# Designing a nanobody against a Mycoplasma thioredoxin family protein

The starting design is a 119-residue nanobody, modelled against a thioredoxin family protein from Mycoplasma.

Target sequence: MKITPWEDALKLITNKENTNVTFFVIFTRHQDWNCMVMSEEYKIVRKHFQNEKSVQFLHVDIDESKLLTEINSPFRVLQVPTFLIIFNNKVKRSGSGYYPREIMIDFIEENLD

Starting nanobody: QVKLQESGGGLVQPGGSLRLSCASSVPILSFNGIGWYRQAPGKQRELVAGILRSGNIYYADSVKGRFTISRDDAKNTVFLQMNSLTTEDTAVYYCNALKPILFSSVLYWGQGTQVTVSS

Structure prediction before any mutation:
Amino acid sequence: MKITPWEDALKLITNKENTNVTFFVIFTRHQDWNCMVMSEEYKIVRKHFQNEKSVQFLHVDIDESKLLTEINSPFRVLQVPTFLIIFNNKVKRSGSGYYPREIMIDFIEENLD
Amino acid sequence: QVKLQESGGGLVQPGGSLRLSCASSVPILSFNGIGWYRQAPGKQRELVAGILRSGNIYYADSVKGRFTISRDDAKNTVFLQMNSLTTEDTAVYYCNALKPILFSSVLYWGQGTQVTVSS
């Protein structure tokens, strides 16, 4: 999964043409053990939805995007690893720390209905 | 109760080798990941090498090609073979394991073993 600068991810998320797209956004840090473990879960979630065009996956590096230094983060990402499920520019679900793939898959699927 | 015990540290000349061991009181496969951090004086801890439950392996760029991590699941032990050591490798090396709990995770740390590379 390619790392996307937050500014570019935000442009995709807020694009009016993407109103029917569910974004699964992960926030990670290099050389973070929890992030490495969760990256294996995230990969499986992405593969589960690989043919679902209404779901897009974005990967943001928290240090490269300087998100933990921003007091006014609009999506309240305070720690890593964190995922957000965003639809119509609104966070529908979020989670930090360890989340099994099955739970994250369920969260995405509930938003597709 | 999870316990991690490191061994194999010591004093070695530049270019030399050491092999670190980390014995776990519980099966290695009960962790989602297990590996090695190091901390040099005045620096932050950095992840050196790790093995995920899947078998996937991570190495820091600074040690690739010189260090090899391995595990023996039957002995509940993880090893770090360190070759071509330089003074920059001088640090306390910690065994570290990640055990997931729902919505969080728990890190277990060993006591550390000193590695000193000095002529």
């Amino acid at each position: 999964m390619k790392i996307t600068p937050w500014e570019d991810a935000l442009k995709l998320i807020t694009n009016k043409e993407n109103t029917n797209v569910t974004f699964f956004v992960i926030f990670t840090r290099h050389q973070d053990w929890n992030c490495m473990v969760m990256s294996e879960e995230y990969k499986i979630v992405r593969k589960h939805f690989q043919n679902e065009k209404s779901v897009q996956f974005l990967h943001v590096d928290i240090d490269e995007s300087k998100l933990l230094t921003e007091i006014n983060s609009p999506f309240r990402v305070l720690q890593v690893p964190t995922f957000l499920i965003i639809f119509n520019n609104k966070v529908k679900r979020s989670g930090s720390g360890y989340y099994p793939r099955e739970i994250m898959i369920d969260f995405i699927e509930e938003n597709l209905d | 109760q999870v316990k991690l015990q490191e061994s194999g540290g010591g004093l070695v000349q530049p270019g030399g080798s050491l092999r670190l061991s980390c014995a776990s009181s519980v099966p290695i496969l009960s962790f989602n990941g297990i590996g090695w951090y190091r901390q040099a004086p005045g620096k932050q801890r950095e992840l050196v090498a790790g093995i995920l439950r899947s078998g996937n392996i991570y190495y820091a760029d600074s040690v690739k090609g010189r260090f090899t991590i391995s595990r023996d699941d039957a002995k509940n032990t993880v090893f770090l073979q360190m070759n071509s050591l330089t003074t920059e490798d001088t640090a306390v090396y910690y065994c570290n394991a990640l055990k997931p709990i729902l919505f969080s995770s728990v890190l277990y740390w060993g006591q550390g073993t000193q590695v000193t590379v000095s002529s």

Numbering runs sequentially along each chain, without an antibody scheme. Every structure here, and every gain, loss or tie, is a computational estimate rather than a measurement.

The nanobody sits against a target helix and a nearby loop. On the helix, target Trp33 is surrounded by binder Tyr37, Leu47, Leu52 and Leu98, and hydrogen-bonds to binder Asn96. Binder Ser54 and Asn56, in CDR2, hydrogen-bond to target Glu40. CDR3 follows the loop, where binder Phe103 and Ser104 pair backbone to backbone with target Tyr98.

Each trial mutates the incumbent, the best design so far, and is compared with it. All mutations are in the binder.

## Trial 1

What happens with Gly50→Met in CDR2, plus Leu98→Met and Leu107→Thr in CDR3?

Prediction: The variant ranks worse and is dropped. Leu98 lay against target Trp33, Asn34 and Val37, while Gly50 and Leu107 grazed Trp33. The variant cannot be placed reliably, so its contacts are unknown and no single mutation can be blamed.

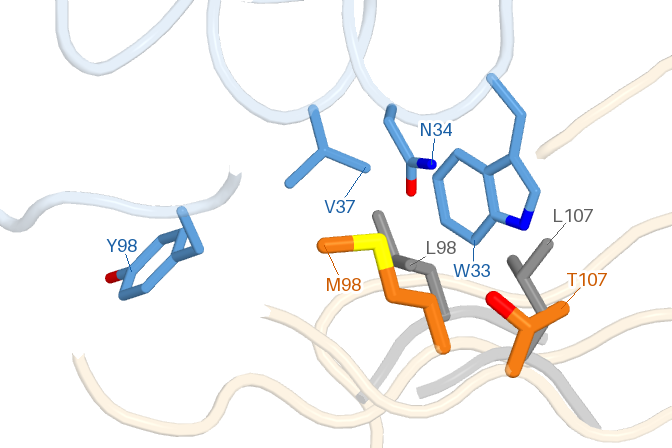
Leu98→Met and Leu107→Thr near target Trp33, Asn34, Val37 and Tyr98, with old side chains gray, new ones orange and target residues blue. Only one of the repeated predictions is pictured each time, with dashes for its possible hydrogen bonds; the text counts only contacts that most of the models share.

## Trial 2

Does Ile34→Val, which trims a methylene from CDR1, matter?

Prediction: It appears harmless, and the incumbent stays. Ile34 only brushed target Trp33, so there may be little to lose, although the variant's position on the target is uncertain.

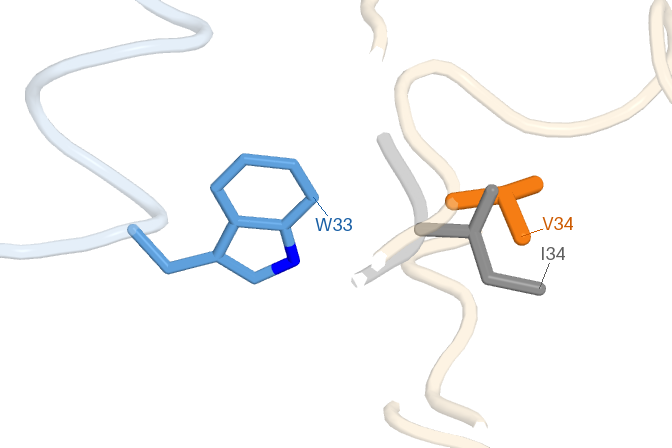
Ile34→Val beside target Trp33.

## Trial 3

How does CDR3 respond to Leu98→Phe, Leu102→Ile and Phe103→Gly?

Prediction: This design outperforms in silico and becomes the incumbent. Phe98 keeps target Trp33 and Val37 but leaves Asn34, and binder Leu52 loses Val37. Where Leu102 met only target Pro100, Ile102 also reaches Tyr99 and Ile103. Gly103 gives up packing against target Tyr99 but retains the backbone bond. The wider hydrophobic contact at 102 may help, though it is not tested separately.

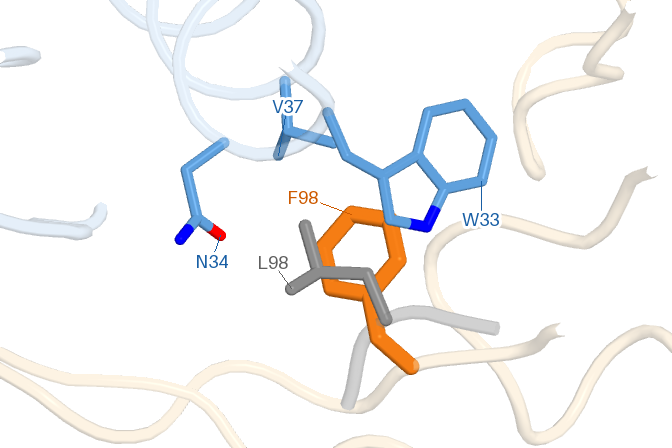
Leu98→Phe with target Trp33, Asn34 and Val37.

## Trial 4

What about Ile101→Val in CDR3?

Prediction: The ranking is essentially unchanged, so Ile101 remains. Both side chains only skim target Tyr98, consistent with a peripheral position.

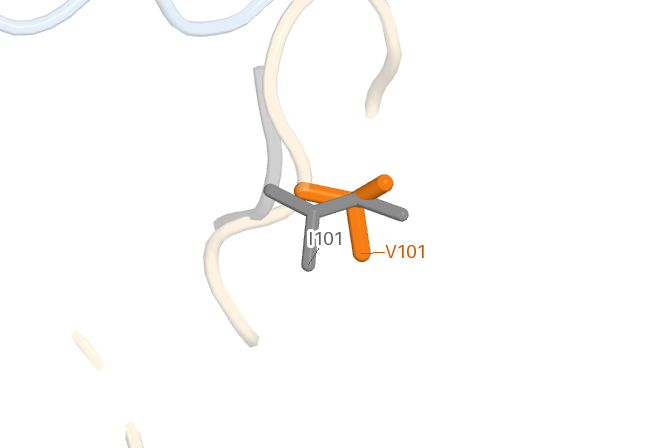
Ile101→Val, with no target residue close enough to draw.

## Trial 5

What follows from Gly33→Phe in CDR1, Leu52→Tyr in CDR2 and Phe98→Trp in CDR3?

Prediction: The result is a far poorer predicted binder, and is discarded. All three original residues bordered target Trp33, with Leu52 also meeting Glu40 and Phe98 meeting Val37. Larger rings may crowd the helix, but there is no dependable pose to confirm this.

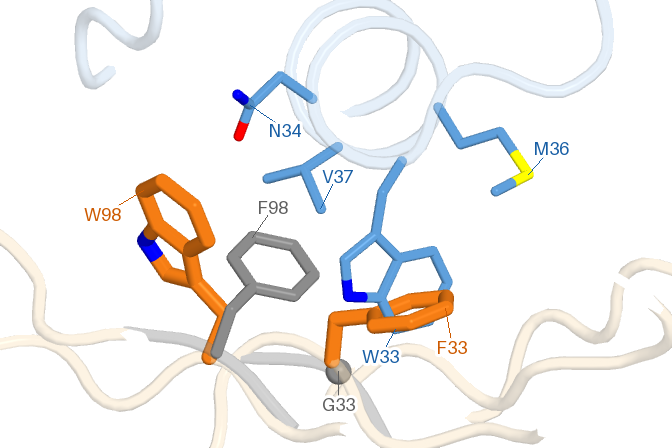
Phe98→Trp and Gly33→Phe, overlaid on the earlier pose, with target Trp33, Asn34, Met36 and Val37.

## Trial 6

Where do Phe98→Tyr, Pro100→Gly and Leu107→His take CDR3?

Prediction: The modelled interface improves, and all three are carried forward. Binder Tyr98 trades target Trp33 for Asn34 while keeping Val37, which binder Leu52 regains. His107 replaces a faint touch on target Trp33 with a hydrogen bond to Asn34, a polar partner suited to an amide. Gly100 largely gives up proline's contact with target Tyr98. The credit belongs to the set.

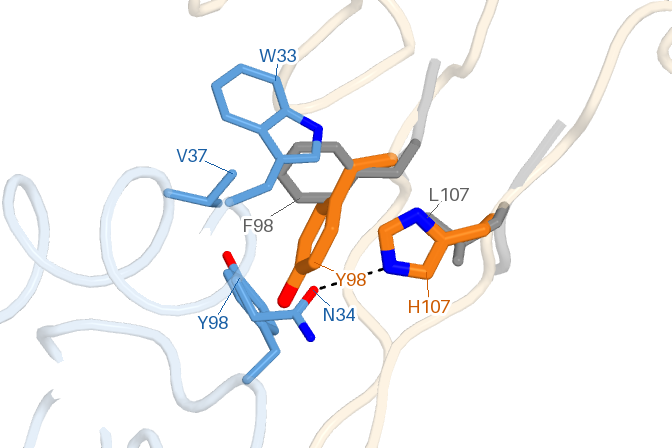
Phe98→Tyr and Leu107→His with target Trp33, Asn34, Val37 and Tyr98.

## Trial 7

What does Gly100→Ile do in CDR3?

Prediction: It is predicted to be very harmful, so glycine stays. Gly100 scarcely met target Tyr98, and the variant has no trustworthy placement. Since proline was accommodated earlier, the trouble may be loop shape: glycine and proline both suit turns that a β-branched residue can strain.

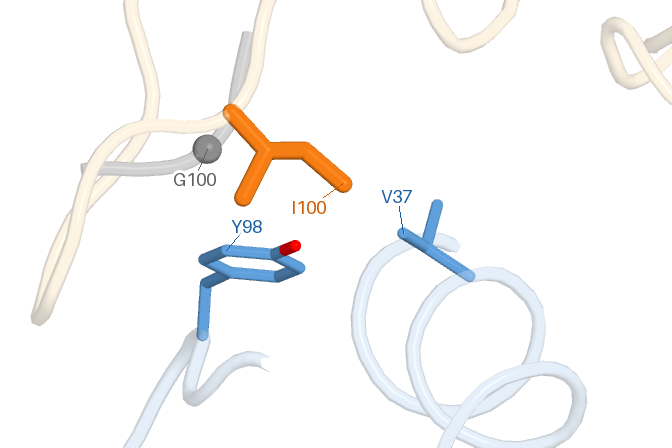
Gly100→Ile near target Val37 and Tyr98.

## Trial 8

And Gly100→Val together with Gly103→Phe, in the same loop?

Prediction: The pair ranks far worse and is set aside. Both glycines lay by target Tyr98, Gly103 bonding to its backbone; now no convincing pose emerges. Phe103 made that bond in the starting design, which casts suspicion on β-branched Val100 without isolating it.

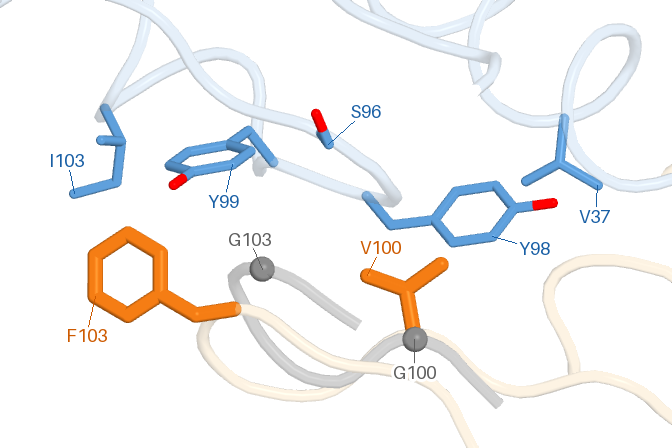
Gly103→Phe and Gly100→Val with target Val37, Ser96, Tyr98, Tyr99 and Ile103.

## Trial 9

How do Ile102→Tyr and Ser104→Gly fare in CDR3?

Prediction: They underperform badly in silico, leaving the incumbent in place. Tyr102 keeps target Tyr99 and Ile103 but loses Pro100. Gly104 preserves the backbone bond to target Tyr98, and binder Asn32 gains contact with Val37. The ring may fit the hydrophobic patch less well, or another glycine may loosen the loop.

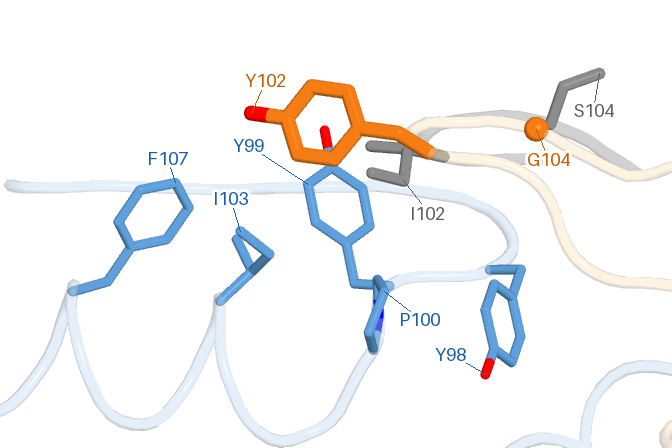
Ile102→Tyr and Ser104→Gly with target Tyr98, Tyr99, Pro100, Ile103 and Phe107.

## Trial 10

What is the effect of Asn96→Ala at the base of CDR3?

Prediction: The modelled interface deteriorates sharply, and Asn96 is retained. In this incumbent it only grazes target Trp33, though it hydrogen-bonded there at the start. Alanine makes no lasting contact, and Trp33 loses binder Tyr37 while gaining binder Tyr98. The amide may help organize the pocket around the tryptophan.

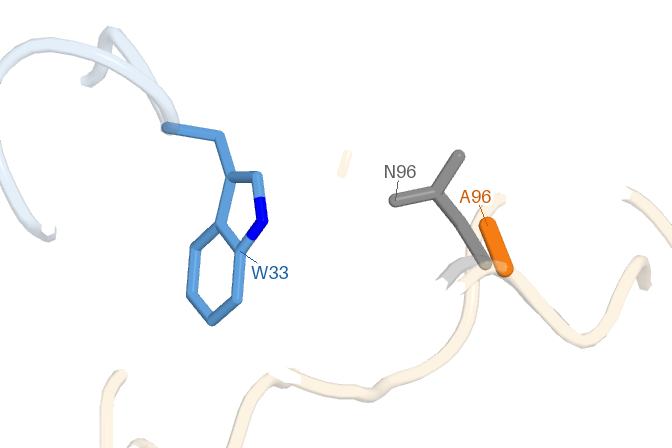
Asn96→Ala beside target Trp33.

## Trial 11

What comes of Gly33→Asp in CDR1, with Ser54→Gly and Tyr58→Leu in CDR2?

Prediction: A much poorer predicted binder, which is not kept. Gly33 was close to target Trp33, Ser54 bonded to Glu40, and Tyr58 rested against Gln31 and Met36. Losing the serine hydroxyl or putting charge near the tryptophan could each cost, but the docking is too uncertain to say.

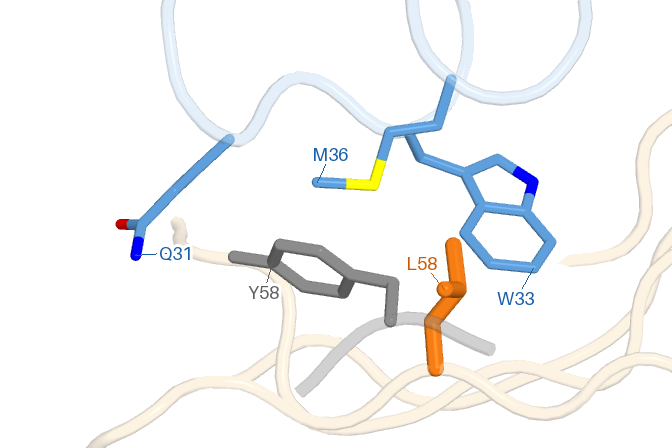
Tyr58→Leu with target Gln31, Trp33 and Met36.

## Trial 12

How does Ile101→Tyr in CDR3 compare?

Prediction: It ranks worse, so isoleucine stays. Either residue makes only glancing contact with target Tyr98, and the contacts do not explain the decline.

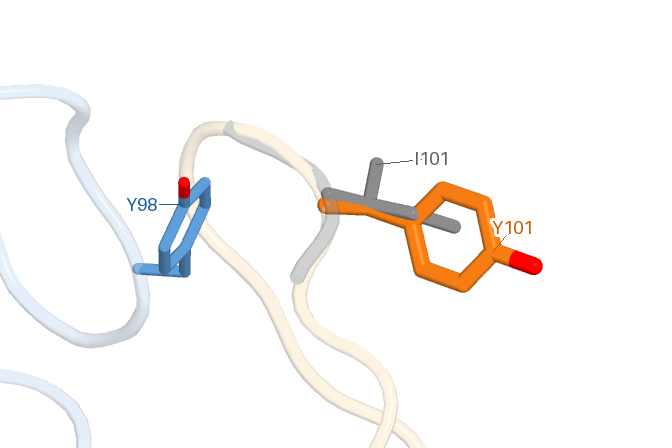
Ile101→Tyr near target Tyr98.

## Trial 13

What if Ile34→Val in CDR1 accompanies Tyr58→Arg in CDR2?

Prediction: The pair makes a better predicted binder and takes over as incumbent. Val34 brushes target Trp33 as isoleucine did. Arg58 loses target Gln31 but keeps Met36, which its aliphatic stem can cover. Val34 alone was neutral in an earlier background, so arginine is the likelier contributor, though no new contact explains why.

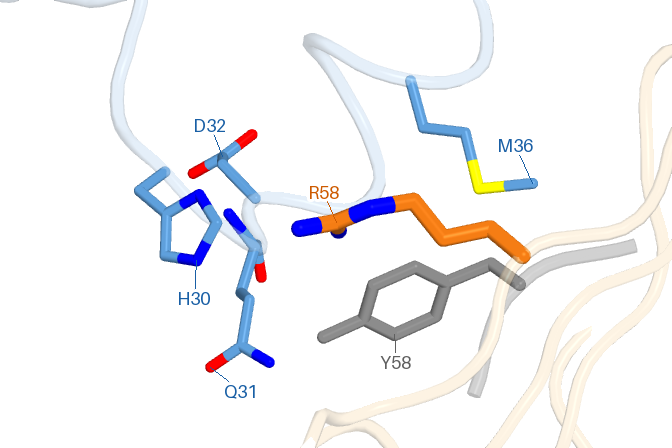
Tyr58→Arg with target His30, Gln31, Asp32 and Met36.

## Trial 14

What results from Gly33→Ala, Arg58→Tyr and Gly103→Phe, one in each CDR?

Prediction: The combination is predicted to be strongly harmful and is abandoned. The original residues lay by target Trp33, Met36 and Tyr98 respectively; the variant finds no reliable seat. Tyr58 and Phe103 both appeared in earlier docked designs, so even a methyl at 33 may be awkward, though this is unproven.

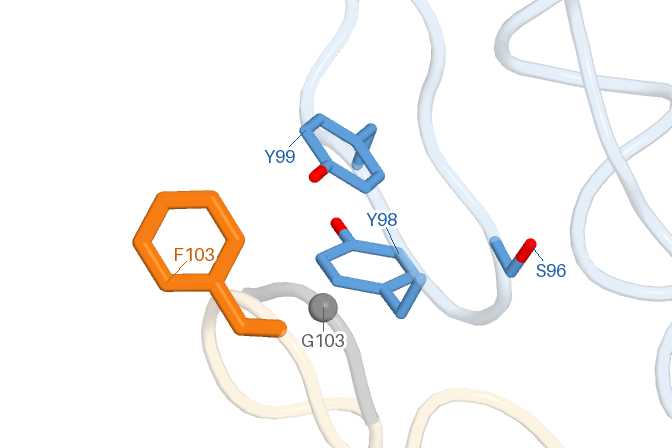
Gly103→Phe with target Ser96, Tyr98 and Tyr99.

## Trial 15

How about Leu52→Lys and Ser54→Asn in CDR2, with Gly100→Leu in CDR3?

Prediction: This variant ranks far below the incumbent, which stands. Leu52 spanned target Trp33, Val37 and Glu40, Ser54 bonded to Glu40, and Gly100 skimmed Tyr98. The new pose is unresolved. Lysine might complement the glutamate, but brings charge to a largely hydrophobic spot, and leucine may disturb the turn at 100.

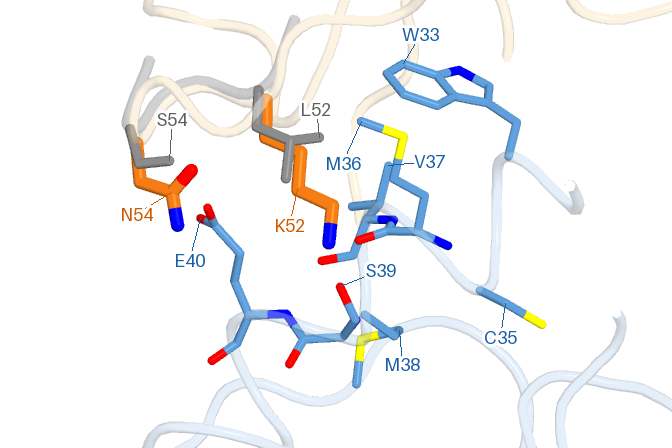
Leu52→Lys and Ser54→Asn, overlaid on the earlier pose, with target Trp33 and Cys35 through Glu40.

## Trial 16

What do Gly35→Tyr in CDR1 and Ile51→Tyr and Ile57→Leu in CDR2 bring?

Prediction: They underperform by a wide margin in silico and are left behind. Gly35 and Ile51 lightly touched target Trp33, while Ile57 had no persistent partner. Without a credible pose, crowding of the tryptophan or the nanobody's core is only a guess.

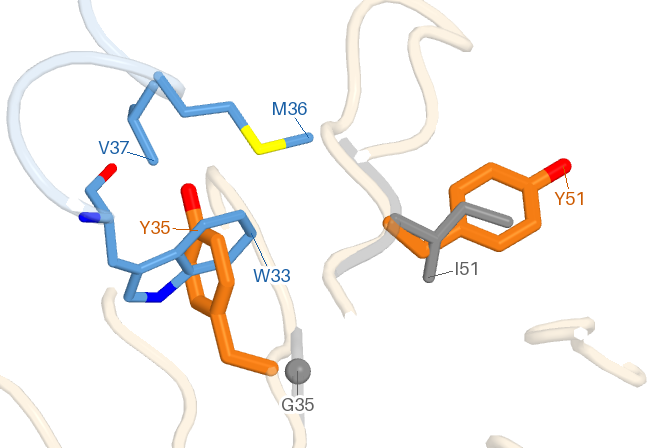
Gly35→Tyr and Ile51→Tyr, overlaid on the earlier pose, with target Trp33, Met36 and Val37.

## Trial 17

Does Ile57→Pro in CDR2 make a difference?

Prediction: It is predicted to be helpful and joins the incumbent. Neither residue holds a steady contact with the target. Yet neighboring Arg58 gains a hydrogen bond to target Ser39 and a salt bridge with Glu40, while framework Asp61 bonds to target His30. Proline restricts the backbone and may thereby orient these side chains.

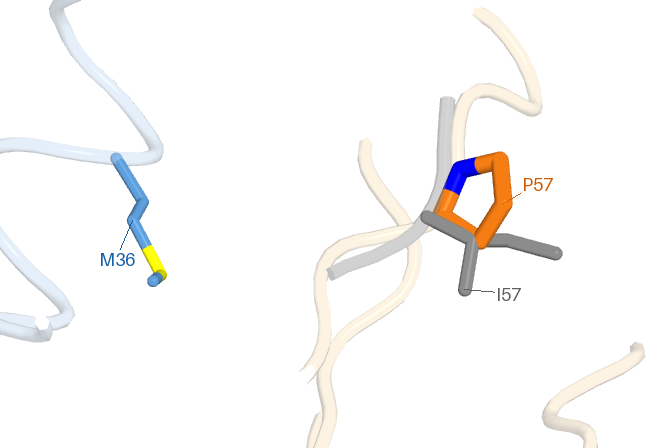
Ile57→Pro near target Met36.

## Trial 18

What happens with Gly35→Ser in CDR1, Leu52→Val in CDR2 and Ser104→Arg in CDR3?

Prediction: The modelled interface deteriorates, and none is adopted. Ser35 now packs against and hydrogen-bonds to target Trp33, but the bond from binder Asn96, present again in the incumbent, disappears. Binder Tyr98 also loses target Tyr98. Val52 keeps leucine's partners, and Arg104 keeps the backbone bond. Serine may simply compete with Asn96 for the indole NH.

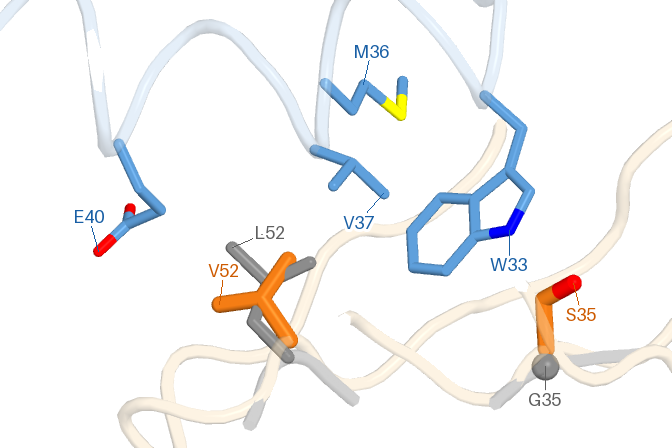
Leu52→Val and Gly35→Ser with target Trp33, Met36, Val37 and Glu40.

## Trial 19

What does Gly103→Arg do in CDR3?

Prediction: It ranks worse, and glycine is kept. Arginine preserves the backbone bond to target Tyr98 and adds packing against Tyr99, so lost contacts do not account for the result. Glycine's conformational freedom may be worth more here.

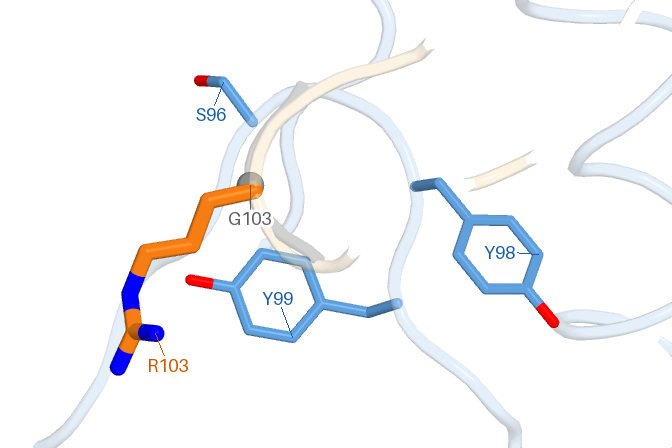
Gly103→Arg with target Ser96, Tyr98 and Tyr99.

## The resulting design

The overall best comes from trial 17. It ranks far better than the start and has a confidently predicted interface. It carries Ile34→Val, Ile57→Pro, Tyr58→Arg, Leu98→Tyr, Pro100→Gly, Leu102→Ile, Phe103→Gly and Leu107→His.

Final nanobody: QVKLQESGGGLVQPGGSLRLSCASSVPILSFNGVGWYRQAPGKQRELVAGILRSGNPRYADSVKGRFTISRDDAKNTVFLQMNSLTTEDTAVYYCNAYKGIIGSSVHYWGQGTQVTVSS

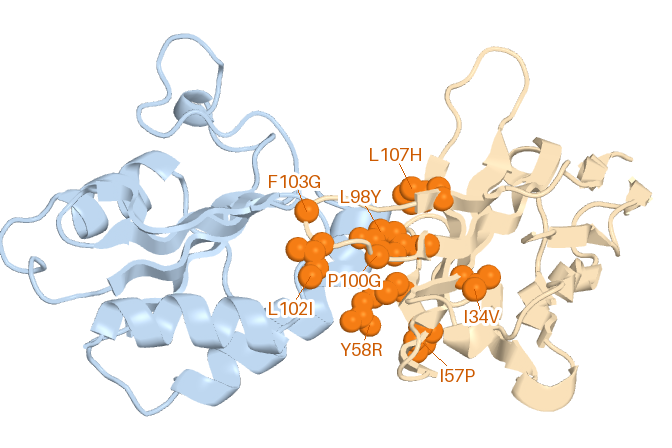
The whole final complex, with the target pale blue, the binder pale orange and side chains that differ from the start as orange spheres.

## What does this target want from a binder?

Around target Trp33, the predictions favor a hydrophobic cradle of binder Tyr37, Leu47 and Leu52, with Asn96 supplying a hydrogen bond. Further along the helix, they favor polar partners: binder Ser54, Asn56 and Arg58 for target Glu40, and binder His107 for target Asn34. Binder Tyr98 covers target Asn34 and Val37. Pro57 appears to help indirectly, supporting the bonds from Arg58 and from Asp61 to target His30 and Gln31.

At the target loop, the models favor backbone pairing of binder Gly103 and Ser104 with target Tyr98, and an aliphatic Ile102 against target Tyr99, Pro100 and Ile103.

Single mutations argue against binder Ala96, Ile100, Tyr101 and Arg103. Combined mutations suggest, less firmly, keeping glycine at binder positions 33, 35 and 50 and avoiding valine or leucine at 100. An added contact alone does not ensure a better predicted binder.